Target, FMN reductase (NADH) NtaB from Vibrionaceae: MSKDYKNALSCFATGVAVITTRHNNVDYGLTCSSFNSVSINPALVLWSLNHGSSTKAPIVESNGYTVSILAADQADLAMKFCLGDHEQRFEGVPVVRAPSGRAIIEGAIAWFDCELHESIPAGDHDIMLGHVQKYASKTGEGLVFERSRFGVVQHLVTS

Starting nanobody, numbered sequentially like the target: QVQLVESGGGLVQAGGSLRLSCAASGSINDDQLSGWYRQAPGKQRELVAAILGTTNFLYADSVKGRFTISRDNAKNTVYLQMNSLKPGDTAVYYCNLRDVADFEGDGYWGQGTQVTVSS

Modelled complex:
């Protein structure tokens, strides 16, 4: 699979999320740009997890994850959750706790506390289908990722 | 798989400078997130600096203003310029490289280079 294919995929602007789980009192987290809605009733969401990720086992064993939708000023956190060991990822990062006890990234504009509904193998990733148990949002601008760069939303004004 | 080889470490007096290099076995580009980490004896590995593209930088508070991360895509190399070194900077320094098309993976690690800062 070539750089041209990855370039084409990157043209699709996405939000940026941090996926978290908690297993045996250890927090795990990773940055994700594949989050999407699936269903409203029941409330289902998805994202894609690389088969080699060290986060898969904790998510499966704890039977869930929480999604934090990052705010426009949180690009540094997005980079941090791509890097290093899971313990270090959380150093100096303010979190609050979802009803499940999982971490929510403080300052996120929305969060979803999910039970793992199904893990569906799909090529070199698993589709992590989640059943949303609790959620919240707040006023704020979201972080965008497009063409391998972080950005913000500029709402269009027709003339 | 991509292999990463760090170099440029060594013994240096406090206040001195070193430049670390991380050579990648494959092409590197602006679509990759590169980072430098360090681990002192008995401590956990900590992030020192990271770079994505030409405009996104992340530095640990303990190194801001003293260390600079950079990337030379033509040489397939990521650098860490370390100025005003302190004994507390003594550690094994590791580089990491990951493709942002796969945020959900762990990336690739080098084997490390020792930096020792004497007083």
């Amino acid at each position: 699979m070539s750089k041209d294919y990855k370039n084409a995929l990157s043209c699709f602007a996405t939000g940026v999320a941090v996926i978290t789980t908690r297993h045996n009192n250890v927090d795990y987290g990773l940055t994700c740009s594949s989050f999407n809605s699936v269903s409203i009733n029941p409330a289902l969401v998805l994202w894609s997890l690389n088969h080699g990720s060290s986060t898969k086992a904790p998510i499966v064993e704890s039977n869930g994850y929480t999604v934090s939708i990052l705010a426009a000023d949180q690009a540094d956190l997005a980079m941090k959750f791509c890097l290093g060991d899971h313990e270090q990822r959380f150093e100096g990062v303010p979190v609050v706790r979802a009803p499940s006890g999982r971490a929510i990234i403080e300052g996120a504009i929305a969060w979803f506390d999910c039970e793992l509904h199904e893990s569906i193998p799909a090529g070199d990733h698993d589709i992590m289908l989640g059943h949303v148990q609790k959620y919240a949002s707040k006023t704020g601008e979201g972080l965008v990722f497009e063409r391998s760069r972080f950005g913000v939303v500029q709402h269009l004004v027709t003339s | 798989q991509v292999q990463l080889v760090e170099s440029g470490g060594g013994l240096v007096q406090a206040g001195g400078s070193l430049r670390l290099s991380c050579a990648a076995s494959g092409s590197i580009n602006d679509d990759q997130l590169s980072g430098w980490y360090r681990q002192a004896p008995g401590k956990q590995r900590e992030l020192v600096a990271a770079i994505l593209g030409t405009t996104n930088f992340l530095y640990a508070d303990s190194v801001k203003g003293r260390f600079t991360i950079s990337r030379d895509n033509a040489k397939n190399t990521v650098y860490l310029q370390m100025n005003s070194l302190k004994p507390g900077d003594t550690a094994v320094y590791y580089c990491n490289l990951r493709d942002v098309a796969d945020f959900e993976g762990d990336g690739y690690w080098g084997q490390g280079t020792q930096v020792t800062v004497s007083s």

All structures and binding effects here were computed, not observed.

## Design 1

The binder's CDR3 took two swaps, Phe103 to Leu and Glu104 to Thr. Phe103 had packed against target Thr31, Ser33, Cys82 and Phe145, and Glu104 against Leu30, Trp47 and Leu49. When the swaps were modeled, the complex was essentially unaffected, and the start remained the incumbent. Leu103 kept only Cys82, but new hydrogen bonds from Thr104 to target Asn50 and Ser53 may have compensated.

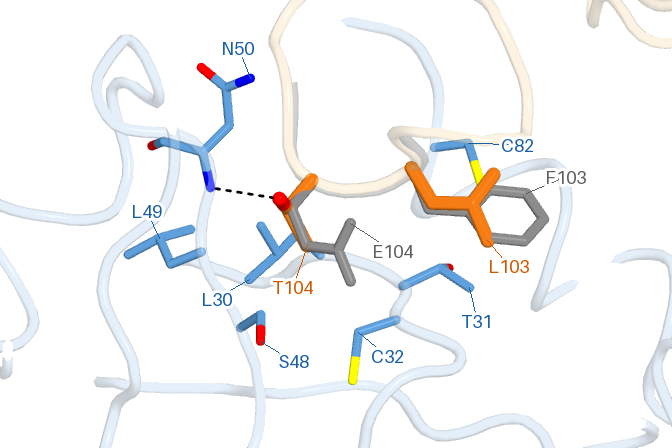
Phe103 to Leu and Glu104 to Thr near target Leu30, Asn50 and Cys82, with old side chains gray, new ones orange and target residues blue. Only one of the repeated predictions is pictured each time, with dashes for its possible hydrogen bonds; the text follows the consensus of the predictions, so the two can differ.

## Design 2

In CDR2, Asn56 went to Asp and Phe57 to Tyr. Asn56 had rested on target Met79, while Phe57 grazed Asp76. The variant looked neither better nor worse in prediction and was dropped. Both new residues only skimmed the target, suggesting little was at stake.

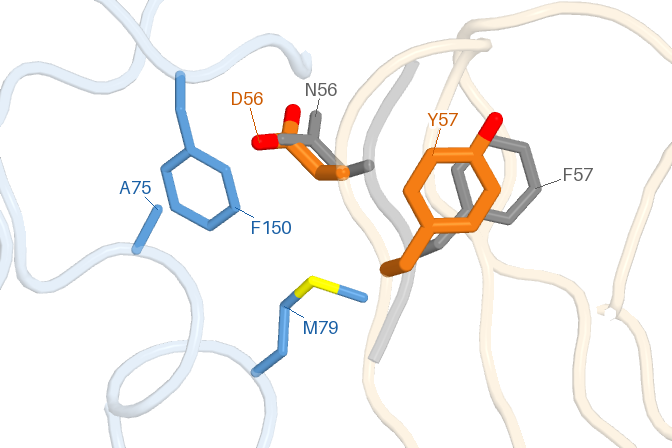
Asn56 to Asp and Phe57 to Tyr near target Met79 and Phe150.

## Design 3

Glu104, hydrogen-bonded to target Ser34, became Tyr, and Asp106, which brushed Gly52 and Ser54, became Asn. The change seemed to do nothing for predicted binding and was not kept. Tyr104 lay against target Leu30 and Asn50, and Asn106 had no lasting contact. Neither acid appeared essential.

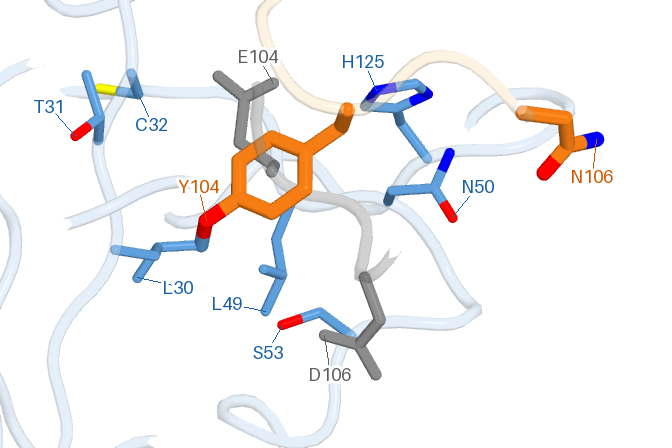
Glu104 to Tyr and Asp106 to Asn near target Leu30 and Asn50.

## Design 4

In CDR3, Ala101 went to Phe and Asp102 to Gly. Ala101 had touched target Lys6, and Asp102 had hydrogen-bonded to Asn50. The computed effect was favorable, and this became the incumbent. The contacts did not explain it: Phe101 had no steady partner and Gly102 only grazed target Ser33. Glycine may have let the loop rearrange.

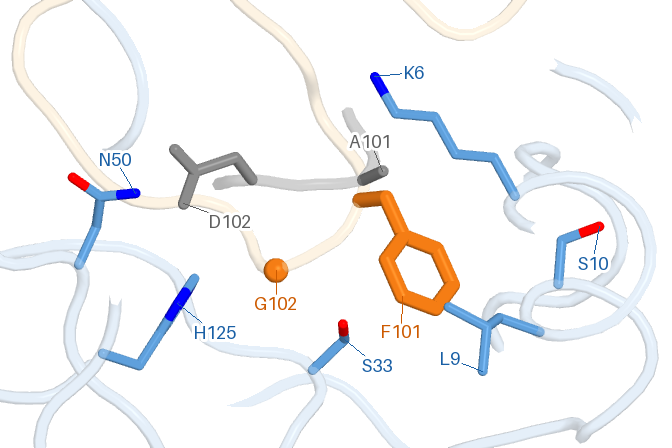
Ala101 to Phe and Asp102 to Gly near target Lys6, Ser33 and Asn50.

## Design 5

Asp30 in CDR1 became Asn, and Phe103 became Arg. Neither old residue had steady target contact in the incumbent. With both swaps present, the binder's hold was predicted to tighten, and they were carried forward. Asn30 brushed target Ser148, the Arg103 backbone hydrogen-bonded to Asn50, and binder Glu104 gained a salt bridge with Lys6. Phe101 now occupied the patch Phe103 had originally covered, so CDR3 had apparently found a better seating.

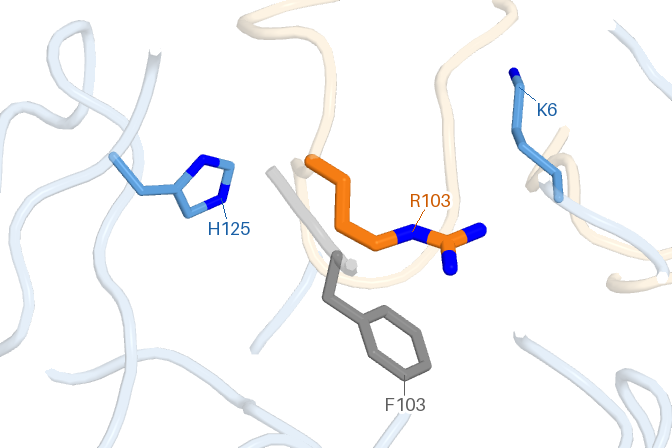
Phe103 to Arg near target Lys6 and His125, with the old binder overlaid on the new pose.

## Design 6

Ile51 went to Leu, Phe101 to Val and Gly105 to Thr. Phe101 had packed against target Thr31, Cys32, Ser33, Cys82 and Phe145, while the others made glancing contacts. The swaps probably weakened modeled binding, and the incumbent stood. Val101 only grazed Phe145, and the binder's 103 and 104 links to target Asn50 and Lys6 vanished. Valine was likely too small to replace the ring.

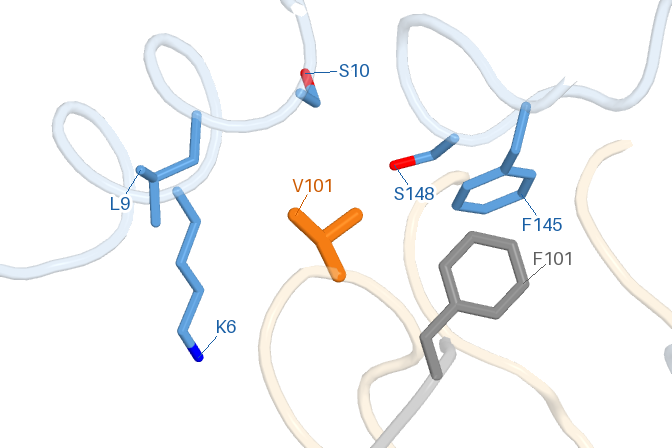
Phe101 to Val near target Lys6 and Phe145, with the old binder overlaid on the new pose.

## Design 7

Asn56, lying against target Met79 and Phe150, became Tyr, and Glu104, paired with Lys6, became Gly. The modeled complex was about as stable as before, so neither swap stayed. Tyr56 added packing on target Ala75 and a hydrogen bond to Asp76, while Gly104 gave up the salt bridge. These effects may have canceled, or both been small.

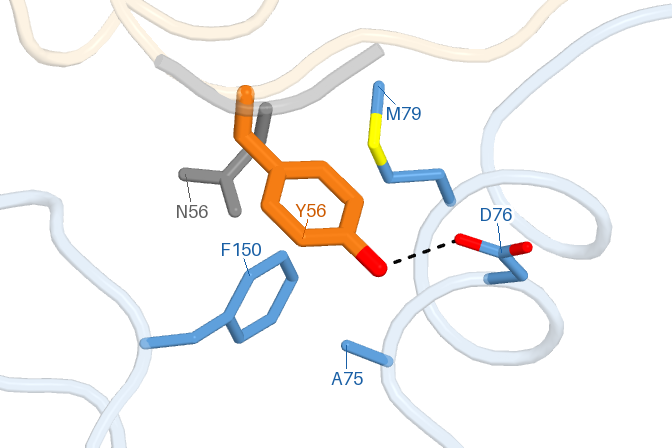
Asn56 to Tyr near target Ala75, Asp76, Met79 and Phe150.

## Design 8

Asn29 went to Tyr, Leu58 to Gly and Gly102 to Leu. Asn29 had touched target Lys3, Leu58 had packed against Asp76, Met79 and Lys80, and Gly102 had skimmed Asn50. The variant looked a far worse binder in prediction and was discarded. Tyr29 kept Lys3 and the Leu102 backbone bonded to target His125, but Gly58 barely reached Met79. Lost cover on that target helix and a stiffer CDR3 were both plausible causes.

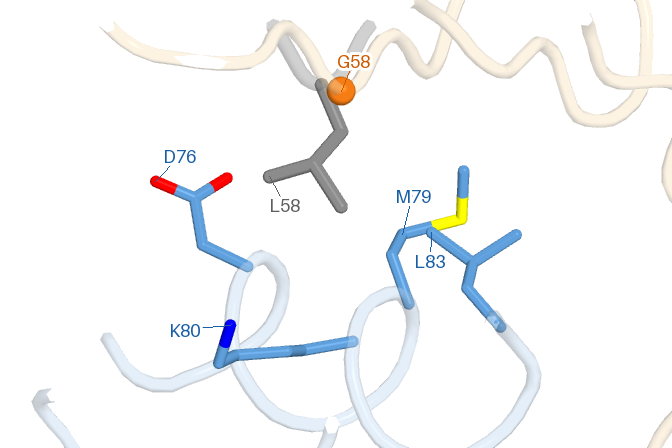
Leu58 to Gly near target Asp76, Met79 and Lys80.

## Design 9

Arg98 became Lys, and Glu104 became Asp. Arg98 had hydrogen-bonded to the target's Cys82 backbone, close to the like-charged Arg89, and Glu104 had paired with Lys6. The change seemed to make no difference to computed binding, and the incumbent stayed. Lys98 reproduced the arginine's contacts. The shorter Asp104 lost the salt bridge, which therefore looked dispensable.

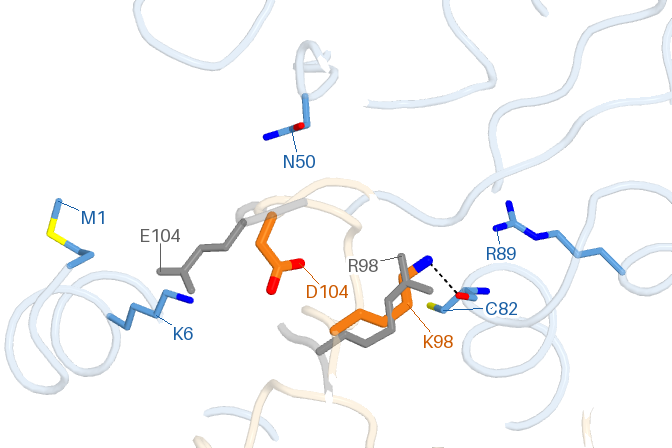
Arg98 to Lys and Glu104 to Asp near target Lys6, Cys82 and Arg89.

## Design 10

In CDR2, Leu52 went to Tyr and Leu58 to Thr. Leu52 had sat against target Phe145 and Phe150, and Leu58 against the Asp76 to Lys80 stretch. The predicted effect was strongly unfavorable, and both were dropped. Tyr52 added target Met79 and a hydrogen bond to the Ser148 backbone, but Thr58 barely reached the helix. Shortening residue 58 was again suspect, though the bulkier Tyr52 could also have shifted the binder.

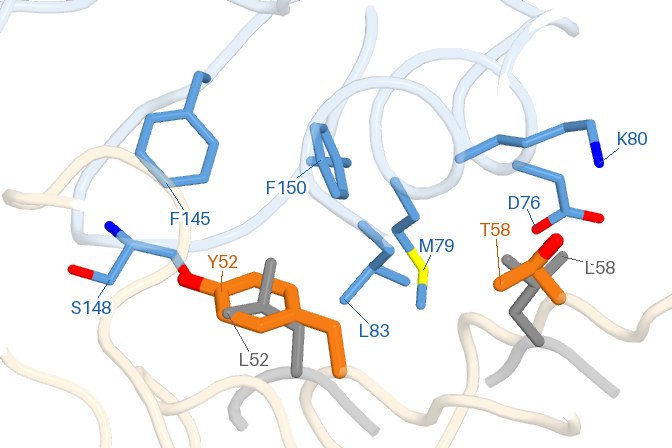
Leu52 to Tyr and Leu58 to Thr near target Met79, Lys80, Ser148 and Phe150.

## Design 11

Asn30 became Ser, Leu52 became Met and Arg103 became Pro. The old residues had respectively brushed target Ser148, packed against Phe145 and Phe150, and bonded to Asn50. With these swaps, the hold was expected to loosen, so the incumbent stood. Ser30 lost contact and Met52 kept only Phe150. Pro103 touched target Asn50 and Gly52 without the hydrogen bond, possibly because proline lacks a backbone NH.

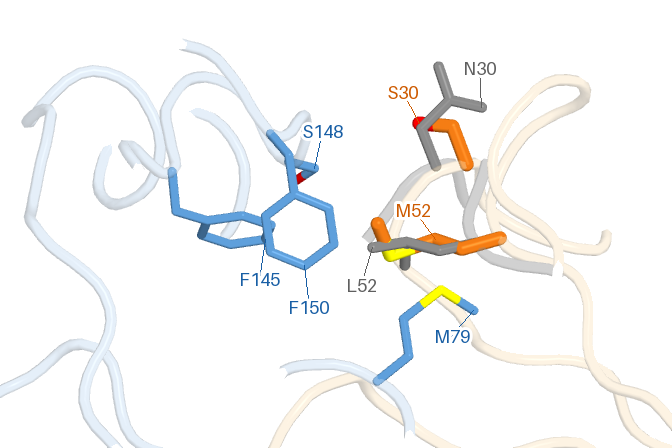
Leu52 to Met and Asn30 to Ser near target Phe145, Ser148 and Phe150.

## Design 12

Leu52 went to Tyr, Arg98 to Phe and Gly102 to Ser. They had respectively contacted the target's Phe145 and Phe150, its Cys82 backbone and, faintly, Asn50. The swaps probably left the modeled binder holding far less tightly, and none was kept. Tyr52 again bonded to target Ser148, Phe98 packed on Cys82 but could not hydrogen-bond, and binder Arg103 lost Asn50. Any swap could have been responsible, as Tyr52 and the loss of Gly102 had each accompanied an earlier large drop.

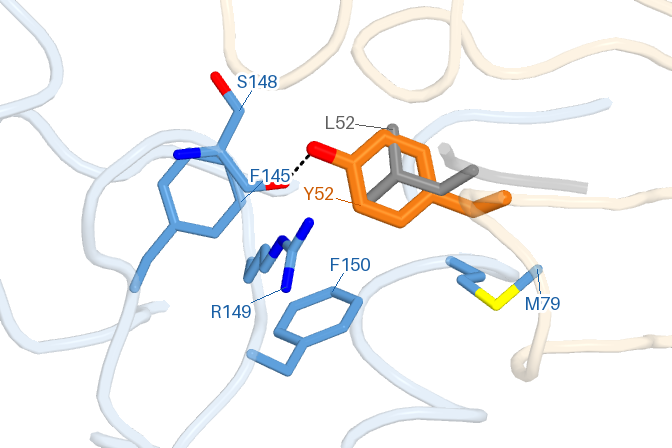
Leu52 to Tyr near target Met79, Phe145, Ser148 and Phe150.

## Design 13

Phe57, which skimmed target Asp76 and Met79, became Trp, and Arg103, bonded to Asn50, became Gln. When this was modeled, the complex was destabilized, and the incumbent remained. Trp57 stayed peripheral, while Gln103 lost the backbone bond. Arginine may have helped position the loop.

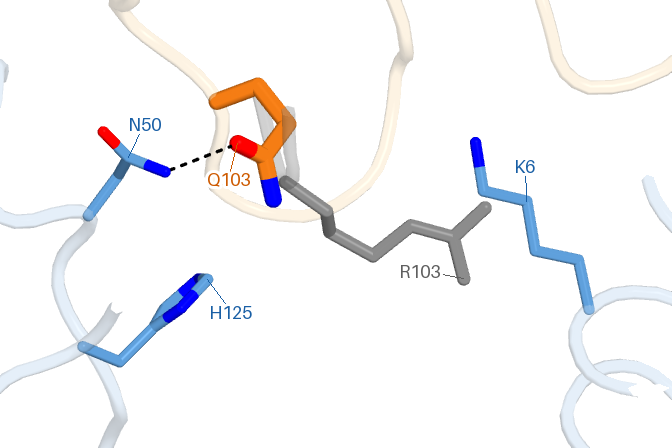
Arg103 to Gln near target Lys6, Asn50 and His125.

## Design 14

Leu33 in CDR1 went to Ile, Thr55 to Val and Asn56 to Tyr. Leu33 had packed against target Cys82 and Leu83, and Asn56 against Met79 and Phe150, while Thr55 had no steady partner. The variant looked a better binder in prediction and became the incumbent. Ile33 added target Met79, Tyr56 added Arg149 and a hydrogen bond to the Phe150 backbone, and Val55 stayed clear. Fuller packing around Met79 likely helped, though Tyr56 had brought no net gain in design 7 and could not be credited alone.

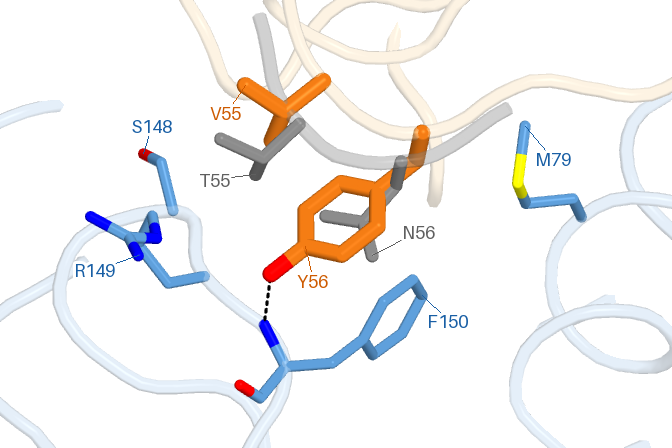
Asn56 to Tyr and Thr55 to Val near target Met79, Arg149 and Phe150.

## Design 15

Ser34 became Leu, Asp106 became Glu and Gly107 became Asn. Only Asp106 had steadily engaged the target, hydrogen-bonding to Ser54. The change seemed to hurt computed binding and was dropped. Glu106 traded Ser54 for a salt bridge with target Lys6, and binder Arg103 lost Asn50. The longer acid may have displaced CDR3, although the other swaps could have acted through the fold.

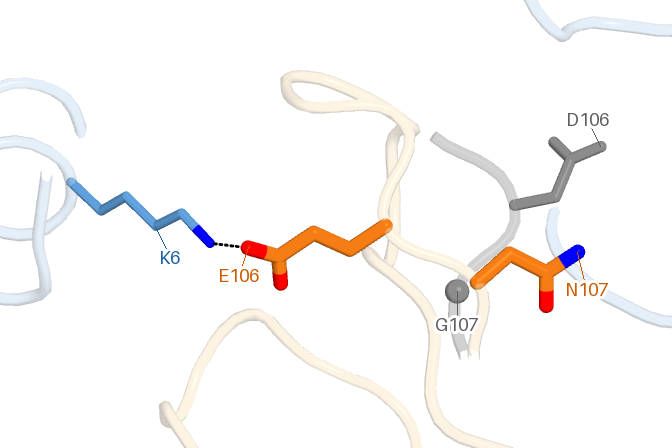
Asp106 to Glu and Gly107 to Asn near target Lys6, with the old binder overlaid on the new pose.

## Design 16

Asp31 went to Glu, Ile51 to Thr and Arg103 to Gln. Asp31 had grazed target Lys6, Phe145 and Ser148, Ile51 had grazed Met79, and Arg103 had bonded to Asn50. The predicted effect was unfavorable, and the incumbent stood. Glu31 packed on Ser148, Thr51 lost contact, and Gln103 kept the backbone bond, so that bond alone was apparently insufficient. Binder Ile33 and Asp106 lost contacts with target Met79 and Ser54, which may explain the decline.

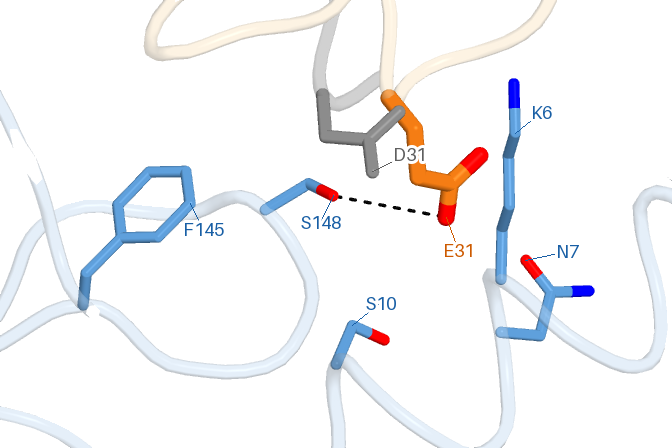
Asp31 to Glu near target Lys6, Phe145 and Ser148.

## Final design and target preferences

Design 14 was best overall, with a confidently modeled interface and far better predicted binding than the start. It carried Asn30, Ile33, Val55, Tyr56, Phe101, Gly102 and Arg103.

Final sequence: QVQLVESGGGLVQAGGSLRLSCAASGSINNDQISGWYRQAPGKQRELVAAILGTVYFLYADSVKGRFTISRDNAKNTVYLQMNSLKPGDTAVYYCNLRDVFGREGDGYWGQGTQVTVSS

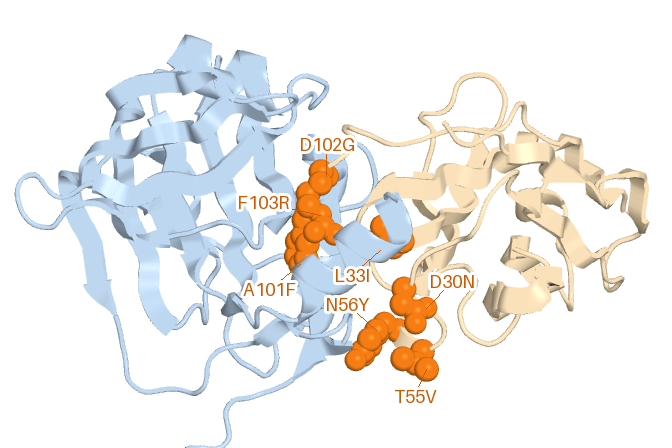
The final complex, with the target pale blue, the binder pale orange and side chains differing from the start as orange spheres.

The predictions favored hydrophobic cover over target Met79, Cys82, Leu83 and Phe150, supplied by binder Ile33, Leu47, Leu52, Tyr56 and Leu58. In CDR3 they favored an aromatic ring at 101 against target Thr31 to Ser33 and Phe145, followed by flexible Gly102 and by Arg103 at target Asn50. Arg or Lys at binder 98 suited the target's Cys82 backbone, and Asp106 suited its Ser54. Binder position 104 was tolerant.

Although swaps were never tested singly, the predictions argued against shrinking binder residues 58 or 101, replacing Leu52, Gly102 or Arg103, or putting Phe at 98.